# A minibinder for a Rothia DUF3515 domain-containing protein

Target, the DUF3515 domain-containing protein from Rothia (possibly a single domain of it): MGAFGLLLTACSSSVNLDAAPDAANPNCAKAMIAMPDELAGFKQRETTAQGTSAWGDPTAIVVKCGVSIEQPVTDVCAEVNGVDWIIKPTEDADSQGVSPEQSATGTWTATTFGRTPAIQVTFNADQVPSSTLLSGINSAVQQIDQSQQCLNMDDTQA

Starting binder, 66 residues: GPLPDNFVVNMRLMLPPGATPAERRRYKRRMRRVARQHFGGEDIDIRMRENDRDITGEVRRRPPPQ

Computed backbone of the complex, before any changes:
Amino acid sequence: MGAFGLLLTACSSSVNLDAAPDAANPNCAKAMIAMPDELAGFKQRETTAQGTSAWGDPTAIVVKCGVSIEQPVTDVCAEVNGVDWIIKPTEDADSQGVSPEQSATGTWTATTFGRTPAIQVTFNADQVPSSTLLSGINSAVQQIDQSQQCLNMDDTQA
Amino acid sequence: GPLPDNFVVNMRLMLPPGATPAERRRYKRRMRRVARQHFGGEDIDIRMRENDRDITGEVRRRPPPQ
């Protein structure tokens, strides 16, 4: 009689995350409830933090609601179906002297602009088509009203 | 899931007041990198603006740095 693996039950683990500073904002609850159970071909997983969602095993996409963007923003803004996004490498590779082509892969962060609280999406760009990802969470993000749009300096008339 | 019909990405440069030509080039490089990395699919219509000027052709055709 060999060892019976019958006594071992593997429990799936939750994704261990830290909540964003304003995760308890009721607007985060509205947005997070609307998050899809499948995103960019990845299935949603349990997380350990309020205002978060994750997809894929190993984890490919993480959403955190309750972040804020330091103002004023000087960056590239991408508007996708009515949502303004600030998209950068998870660590700003330009400030680190990394070649753009050598830093074109890896982990990227897209953060909503002009919505309070902001929603931050961190994702593996090698595995996740960004347009499909941002399209897939668009309606969830729009549960938080936009009060400010990405504008060029001339458009602000400030 | 599939992309919606007529999938359009509007990109804008948000530059600091009095941006230098070097700063402008750096942000244009970042814009090109974002567009190439994230929105390079065949079904995506990318529109790029600096103020009221359409810069889509200018940004997308610039060769990568050596």

The site centered on the target strand C77 to V80, with which the binder's first strand paired through backbone hydrogen bonds. The binder's first helix lay alongside, reaching from the target's T74 to V76 loop across I87 and W108 to the helical residues S130, S131 and L134. All structures and binding effects here came from computation, and none was measured.

Each variant carried one mutation and was compared with the parent sequence, meaning the best design up to that point.

## Binder contacts around the rim

R33->Q, in the binder's helix, was computed to be neutral. Glutamine rested on target W108 as arginine had, and binder Q37 picked up a contact with target T105. The positive charge appeared dispensable here, but the parent sequence was kept.

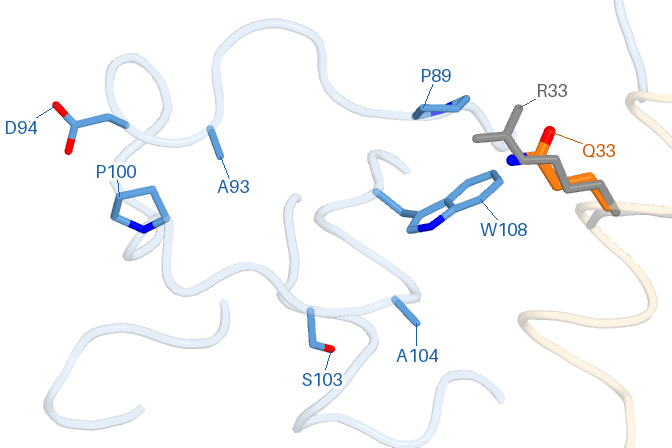
R33->Q near target W108 and P89, with the old side chain gray, the new one orange and target residues blue. Throughout, dashed lines are the polar contacts of just the one model drawn; the text goes by what most predictions agree on, which may be fewer bonds.

Y27->N, earlier in the same helix, was computed to be unfavorable. Tyrosine had lain against target T74 and D75 and hydrogen bonded to both the side chain and backbone of T74. Asparagine only grazed T74 and V76. It can form hydrogen bonds too, but was probably too short to reach this loop.

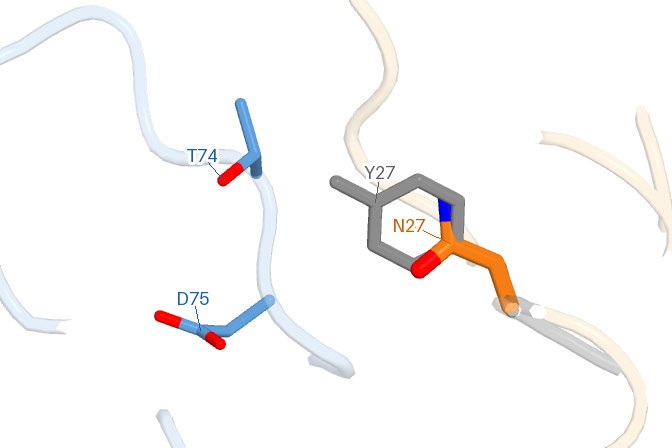
Y27->N with target T74 and D75.

For V9->Y, in the first strand, the computed effect was unfavorable. Tyrosine kept valine's contact with target V80, extended to S131 and L134, and hydrogen bonded to S130 and S131. Farther along, however, binder M11 left target A78 and binder M14 lost its backbone bond to target D75. Accommodating the ring may have cost the strand its fit.

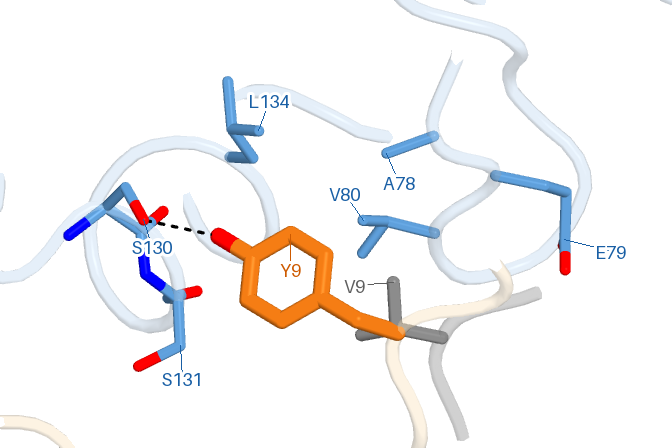
V9->Y with target V80, S130, S131 and L134.

## Nonpolar side chains of the strand and helix

M11->K, in the middle of the first strand, was computed to be strongly unfavorable. Methionine had sat against target A78, and with lysine no reliable binding pose emerged. A likely reason was the cost of placing a charge against a nonpolar surface.

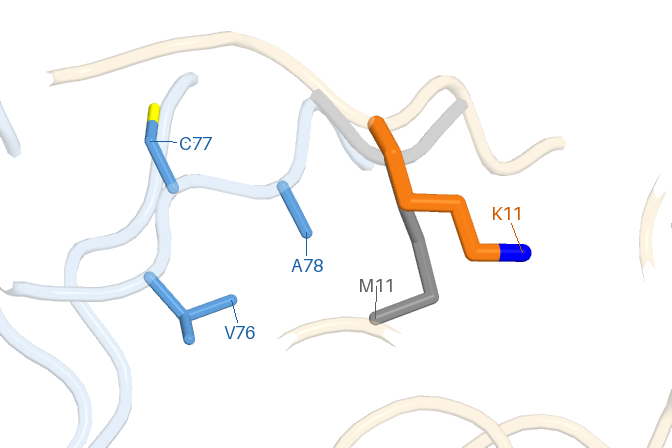
M11->K with target V76, C77 and A78.

A strongly unfavorable effect was computed for F39->Y, at the end of the helix. Phenylalanine had nestled among target A78, V80, I87, S131 and L134, whereas the variant could not be docked with confidence. Tyrosine adds only a hydroxyl, which suggested that this largely hydrophobic pocket lacked either room or a hydrogen bond partner for it.

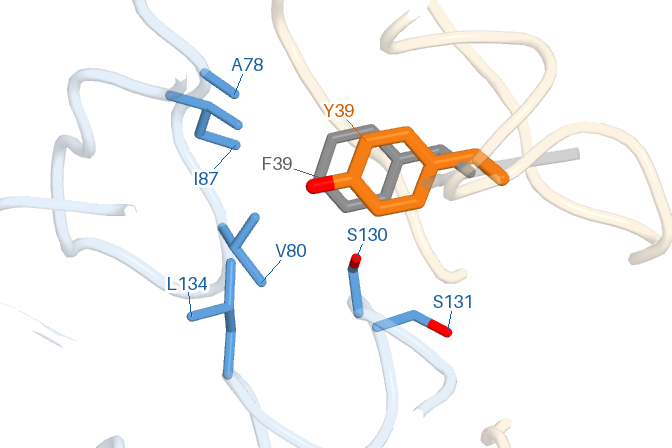
F39->Y with target A78, V80, I87 and L134.

The helix mutation M31->F was computed to be unfavorable. Both side chains touched target V76, but nearby binder Y27 lost its bond to the target's T74 backbone and its packing against D75. The rigid ring may have crowded a space that flexible methionine could adapt to.

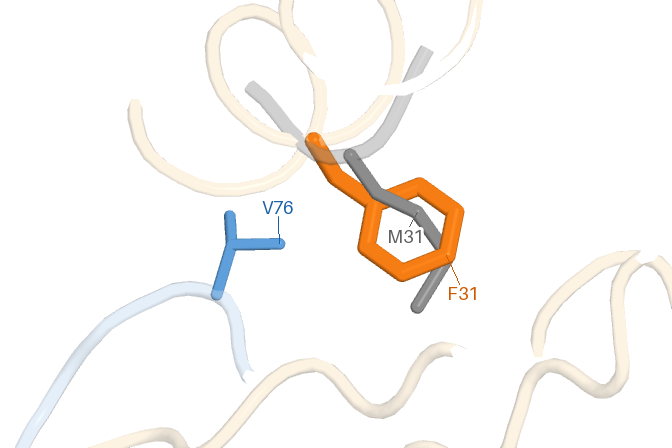
M31->F with target V76.

At the end of the first strand, M14->E was computed to be unfavorable. Methionine had contacted target V73, C77, F113 and C150, and its backbone had bonded to D75. Glutamate merely brushed V73 and T74, while binder P16 and Y27 also lost contacts with T74. A polar side chain was probably a poor match for this greasy patch.

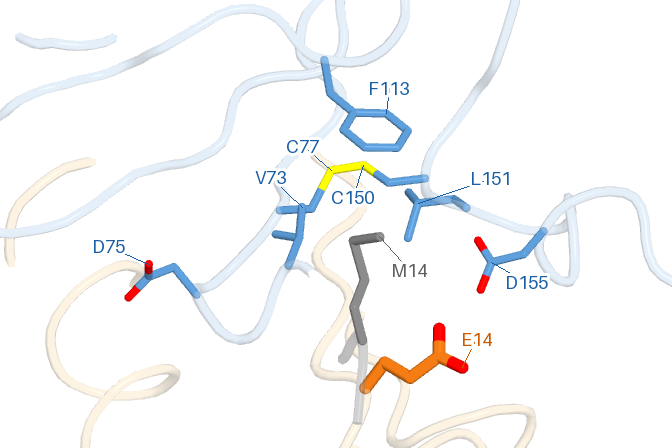
M14->E with target V73, D75, C77, F113 and C150.

## Across the sheet, loop and helix

I44->H, in the binder's second strand, made no appreciable computed difference. Neither residue did more than skim target S131. Hydrogen bonds to the target's T74 and D75 rearranged without evident net effect, and the parent sequence stayed.

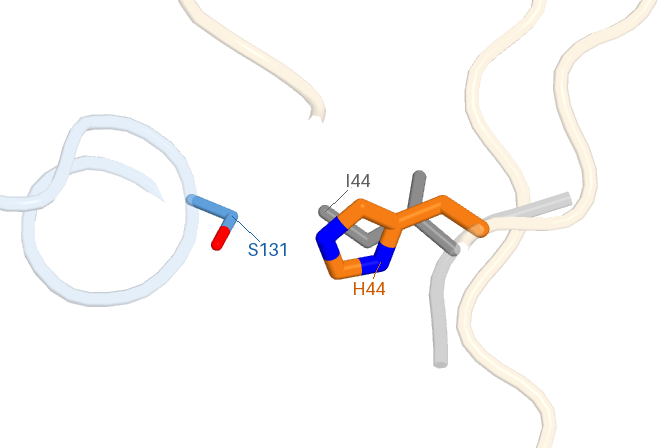
I44->H with target S131.

L15->V, in the loop after the first strand, was computed to be neutral and was not adopted. Leucine had made glancing contact with target T74 and M153, and valine did so with N152. With so little packing at stake, shortening the side chain seemed to cost nothing.

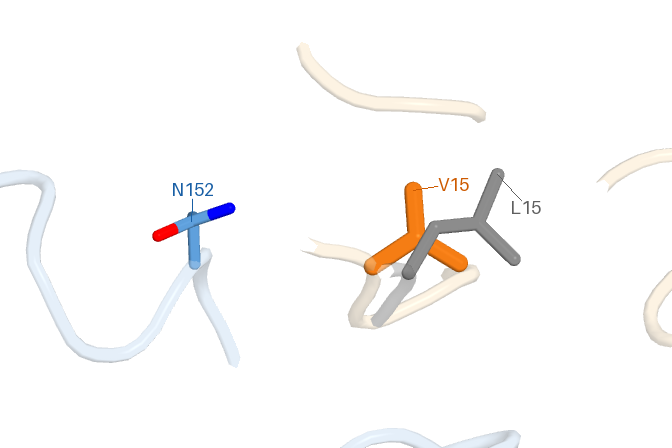
L15->V with target N152.

The computed effect of M11->W was unfavorable. Tryptophan spread beyond target A78 to V76 and I87, but binder N10 lost a hydrogen bond to target E79, and M14 lost its backbone bond to target D75. Taken with the lysine variant, this suggested that position 11 needed a nonpolar side chain slim enough to leave the strand undisturbed.

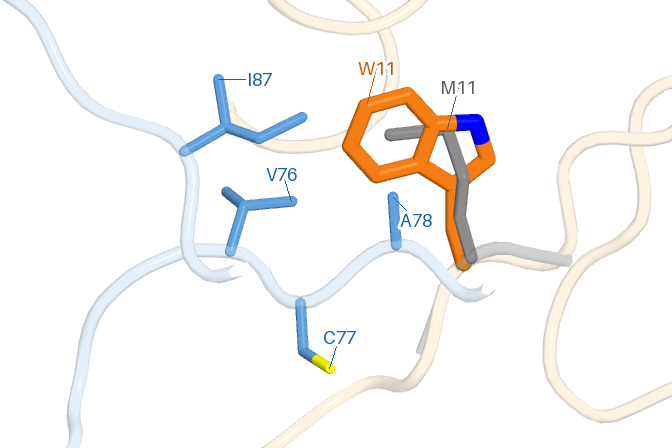
M11->W with target V76, A78 and I87.

R33->M was computed to be about even with the parent sequence, which was retained. As with glutamine, the contact with target W108 persisted and binder Q37 reached target T105. Charged, polar and nonpolar residues all served, perhaps because each offered a flexible chain to lay against the tryptophan.

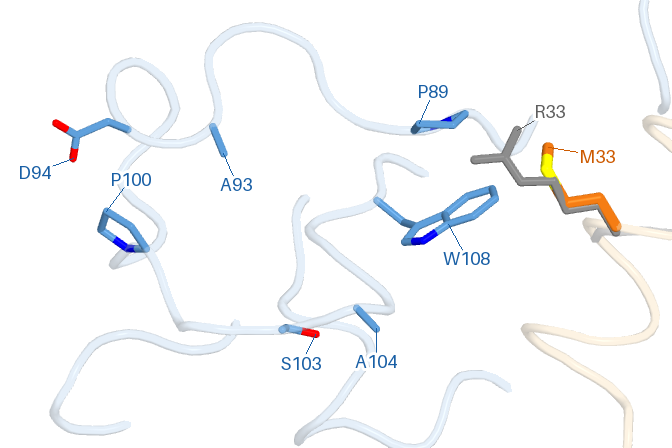
R33->M with target W108 and P89.

P16->V, in the loop between strand and helix, was computed to be favorable. Proline had touched target T74, and valine touched P72 instead. Binder Y27 moved its hydrogen bond from the target's T74 backbone to that of D75, binder R30 bonded to the T74 backbone, and binder M14 lost its contacts with V73 and D75. Much the same rearrangement had accompanied the neutral I44->H, so the gain may instead have come from freeing the loop of proline's backbone constraint. This variant became the parent sequence.

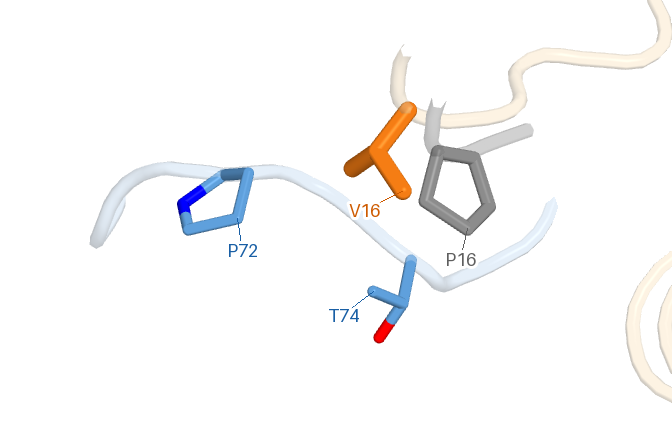
P16->V with target P72 and T74.

## The W108 patch and the paired strand

V34->W, in the helix, was computed to be highly unfavorable. Valine had fitted between target V76, I87 and W108, and tryptophan left the complex without a dependable pose. The much larger side chain presumably could not fit where the helix lay so close to the target.

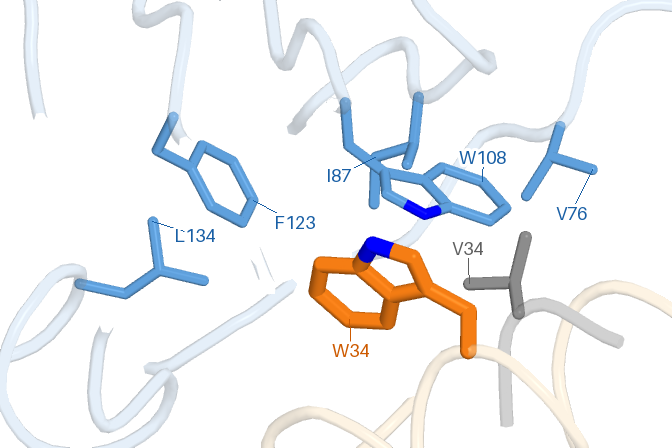
V34->W with target V76, I87 and W108.

For R12->L, in the first strand, the computed effect was negligible. The backbone hydrogen bond to target C77 survived, while the side chain exchanged contact with target L151 for C150. Backbone pairing seemed to matter more here than charge. The mutation was not carried forward.

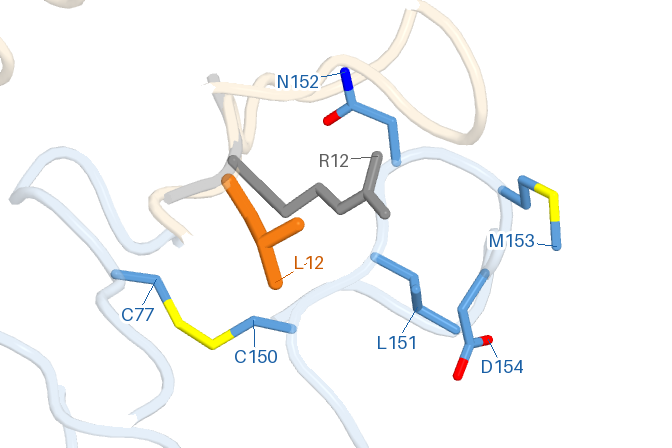
R12->L with target C77, C150 and L151.

Q37->N, late in the helix, was computed to be markedly unfavorable. Glutamine had lain against target T105 and W108, but asparagine, shorter by one methylene, scarcely reached them. Binder R30 formed a salt bridge with target D75, although it and Y27 lost their bonds to that loop's backbone. With the amide unchanged, reach was the likely issue.

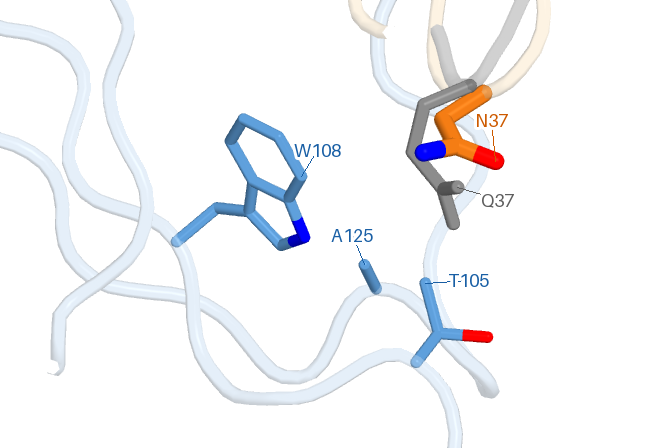
Q37->N with target T105, W108 and A125.

## The N-terminus and the wider interface

G1->H, at the binder's N-terminus, was computed to be favorable. Neither residue held a stable contact with the target, so local chemistry did not explain the gain, but the pose shifted. Binder M11 and L13 now lay against target V76, and binder R12 bonded to the backbone of target C150. Binder F7 left target V80 and S131, and N10 lost a hydrogen bond to E79. The variant became the parent sequence, carrying both H1 and V16.

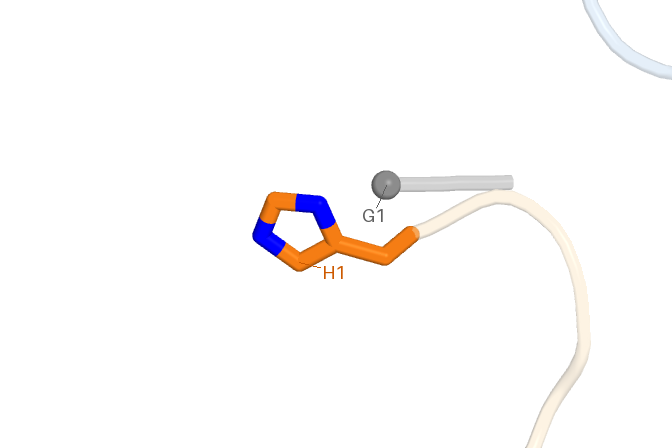
G1->H, with the old binder laid onto the new pose and no target residue near enough to draw.

The reversion V16->P was computed to be unfavorable. Neither residue now touched the target consistently, yet the pose moved again. Binder F7 and N10 recovered their earlier contacts, while M11 and L13 came away from target V76. This supported an indirect role for V16, through the shape of the loop.

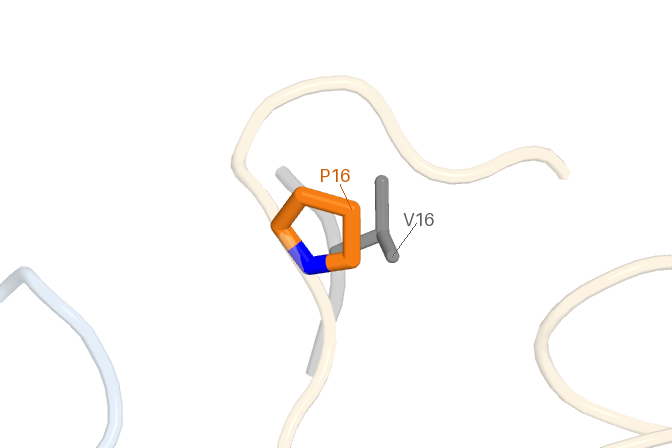
V16->P, with the old binder laid onto the new pose and no target residue near enough to draw.

In the parent sequence with H1 and V16, V34->W was computed to be strongly unfavorable. Valine still occupied the space between target V76, I87 and W108, and tryptophan again gave no trustworthy pose. The shift in binding had apparently opened no extra room.

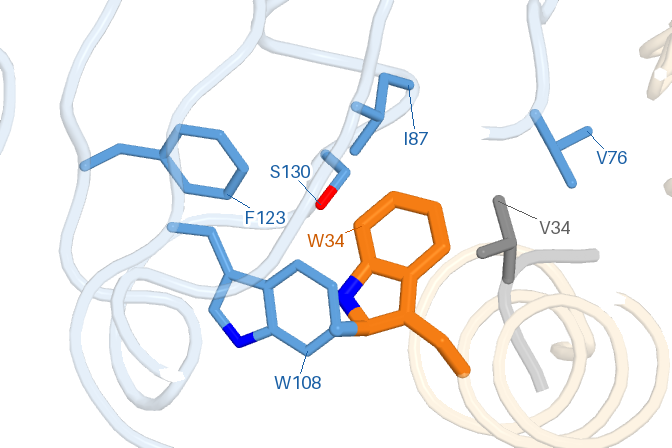
V34->W with target V76, I87, W108 and F123.

A large unfavorable effect was computed for M14->Q. Methionine by now only grazed target V73, whereas glutamine contacted C150 and hydrogen bonded to the backbones of C150 and L151. The pose shifted, however, taking binder M11 and L13 off target V76 and binder F39 off target A78. As with glutamate, a polar residue here came with losses elsewhere, and the new bonds may have drawn the strand away from better packing.

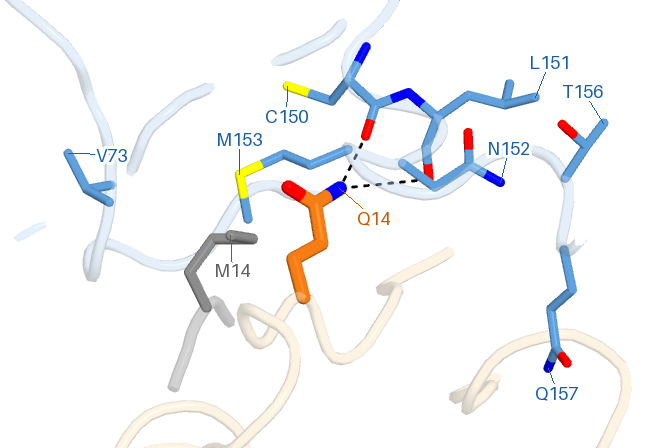
M14->Q with target V73, C150 and L151.

## The resulting complex

The best design combined G1->H and P16->V. It was computed to be far more favorable than the starting binder, and its interface was predicted with confidence.

Its sequence: HPLPDNFVVNMRLMLVPGATPAERRRYKRRMRRVARQHFGGEDIDIRMRENDRDITGEVRRRPPPQ

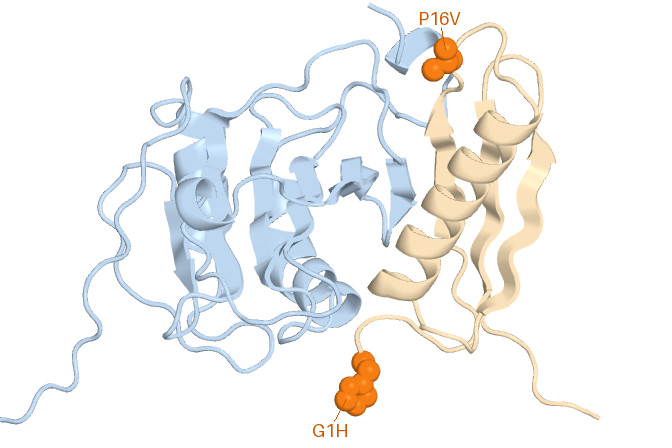
The whole final complex, with the target pale blue, the binder pale orange and the side chains changed from the start as orange spheres.

## What this target wants from a binder

The predictions favored a binder strand paired with target C77 and E79 through the backbones of positions 12 and 10, supported by closely fitted nonpolar side chains. These were valine at binder position 9 against target V80, methionine at 11 against V76 and A78, and leucine at 13 against D75 and V76. In the helix, they favored a small valine at 34 between target V76, I87 and W108, phenylalanine at 39 over A78, V80 and I87, and the reach of glutamine at 37 toward T105 and W108. Binder H38 contacted target W108, F123 and S130, although it was never varied.

Tyrosine at 27 and methionine at 14 and 31 were preferred to the replacements tried, while positions 12, 15, 33 and 44 tolerated change. H1 and V16 seemed to help indirectly, since neither held a steady target contact in the final complex.

The predictions argued against bulky rings at 9, 11, 31 and 34, a charge at 11, polar residues at 14, a hydroxyl at 39, shorter side chains at 27 and 37, and proline at 16. Extra contacts at a mutated residue were no advantage when they came at the expense of the surrounding fit.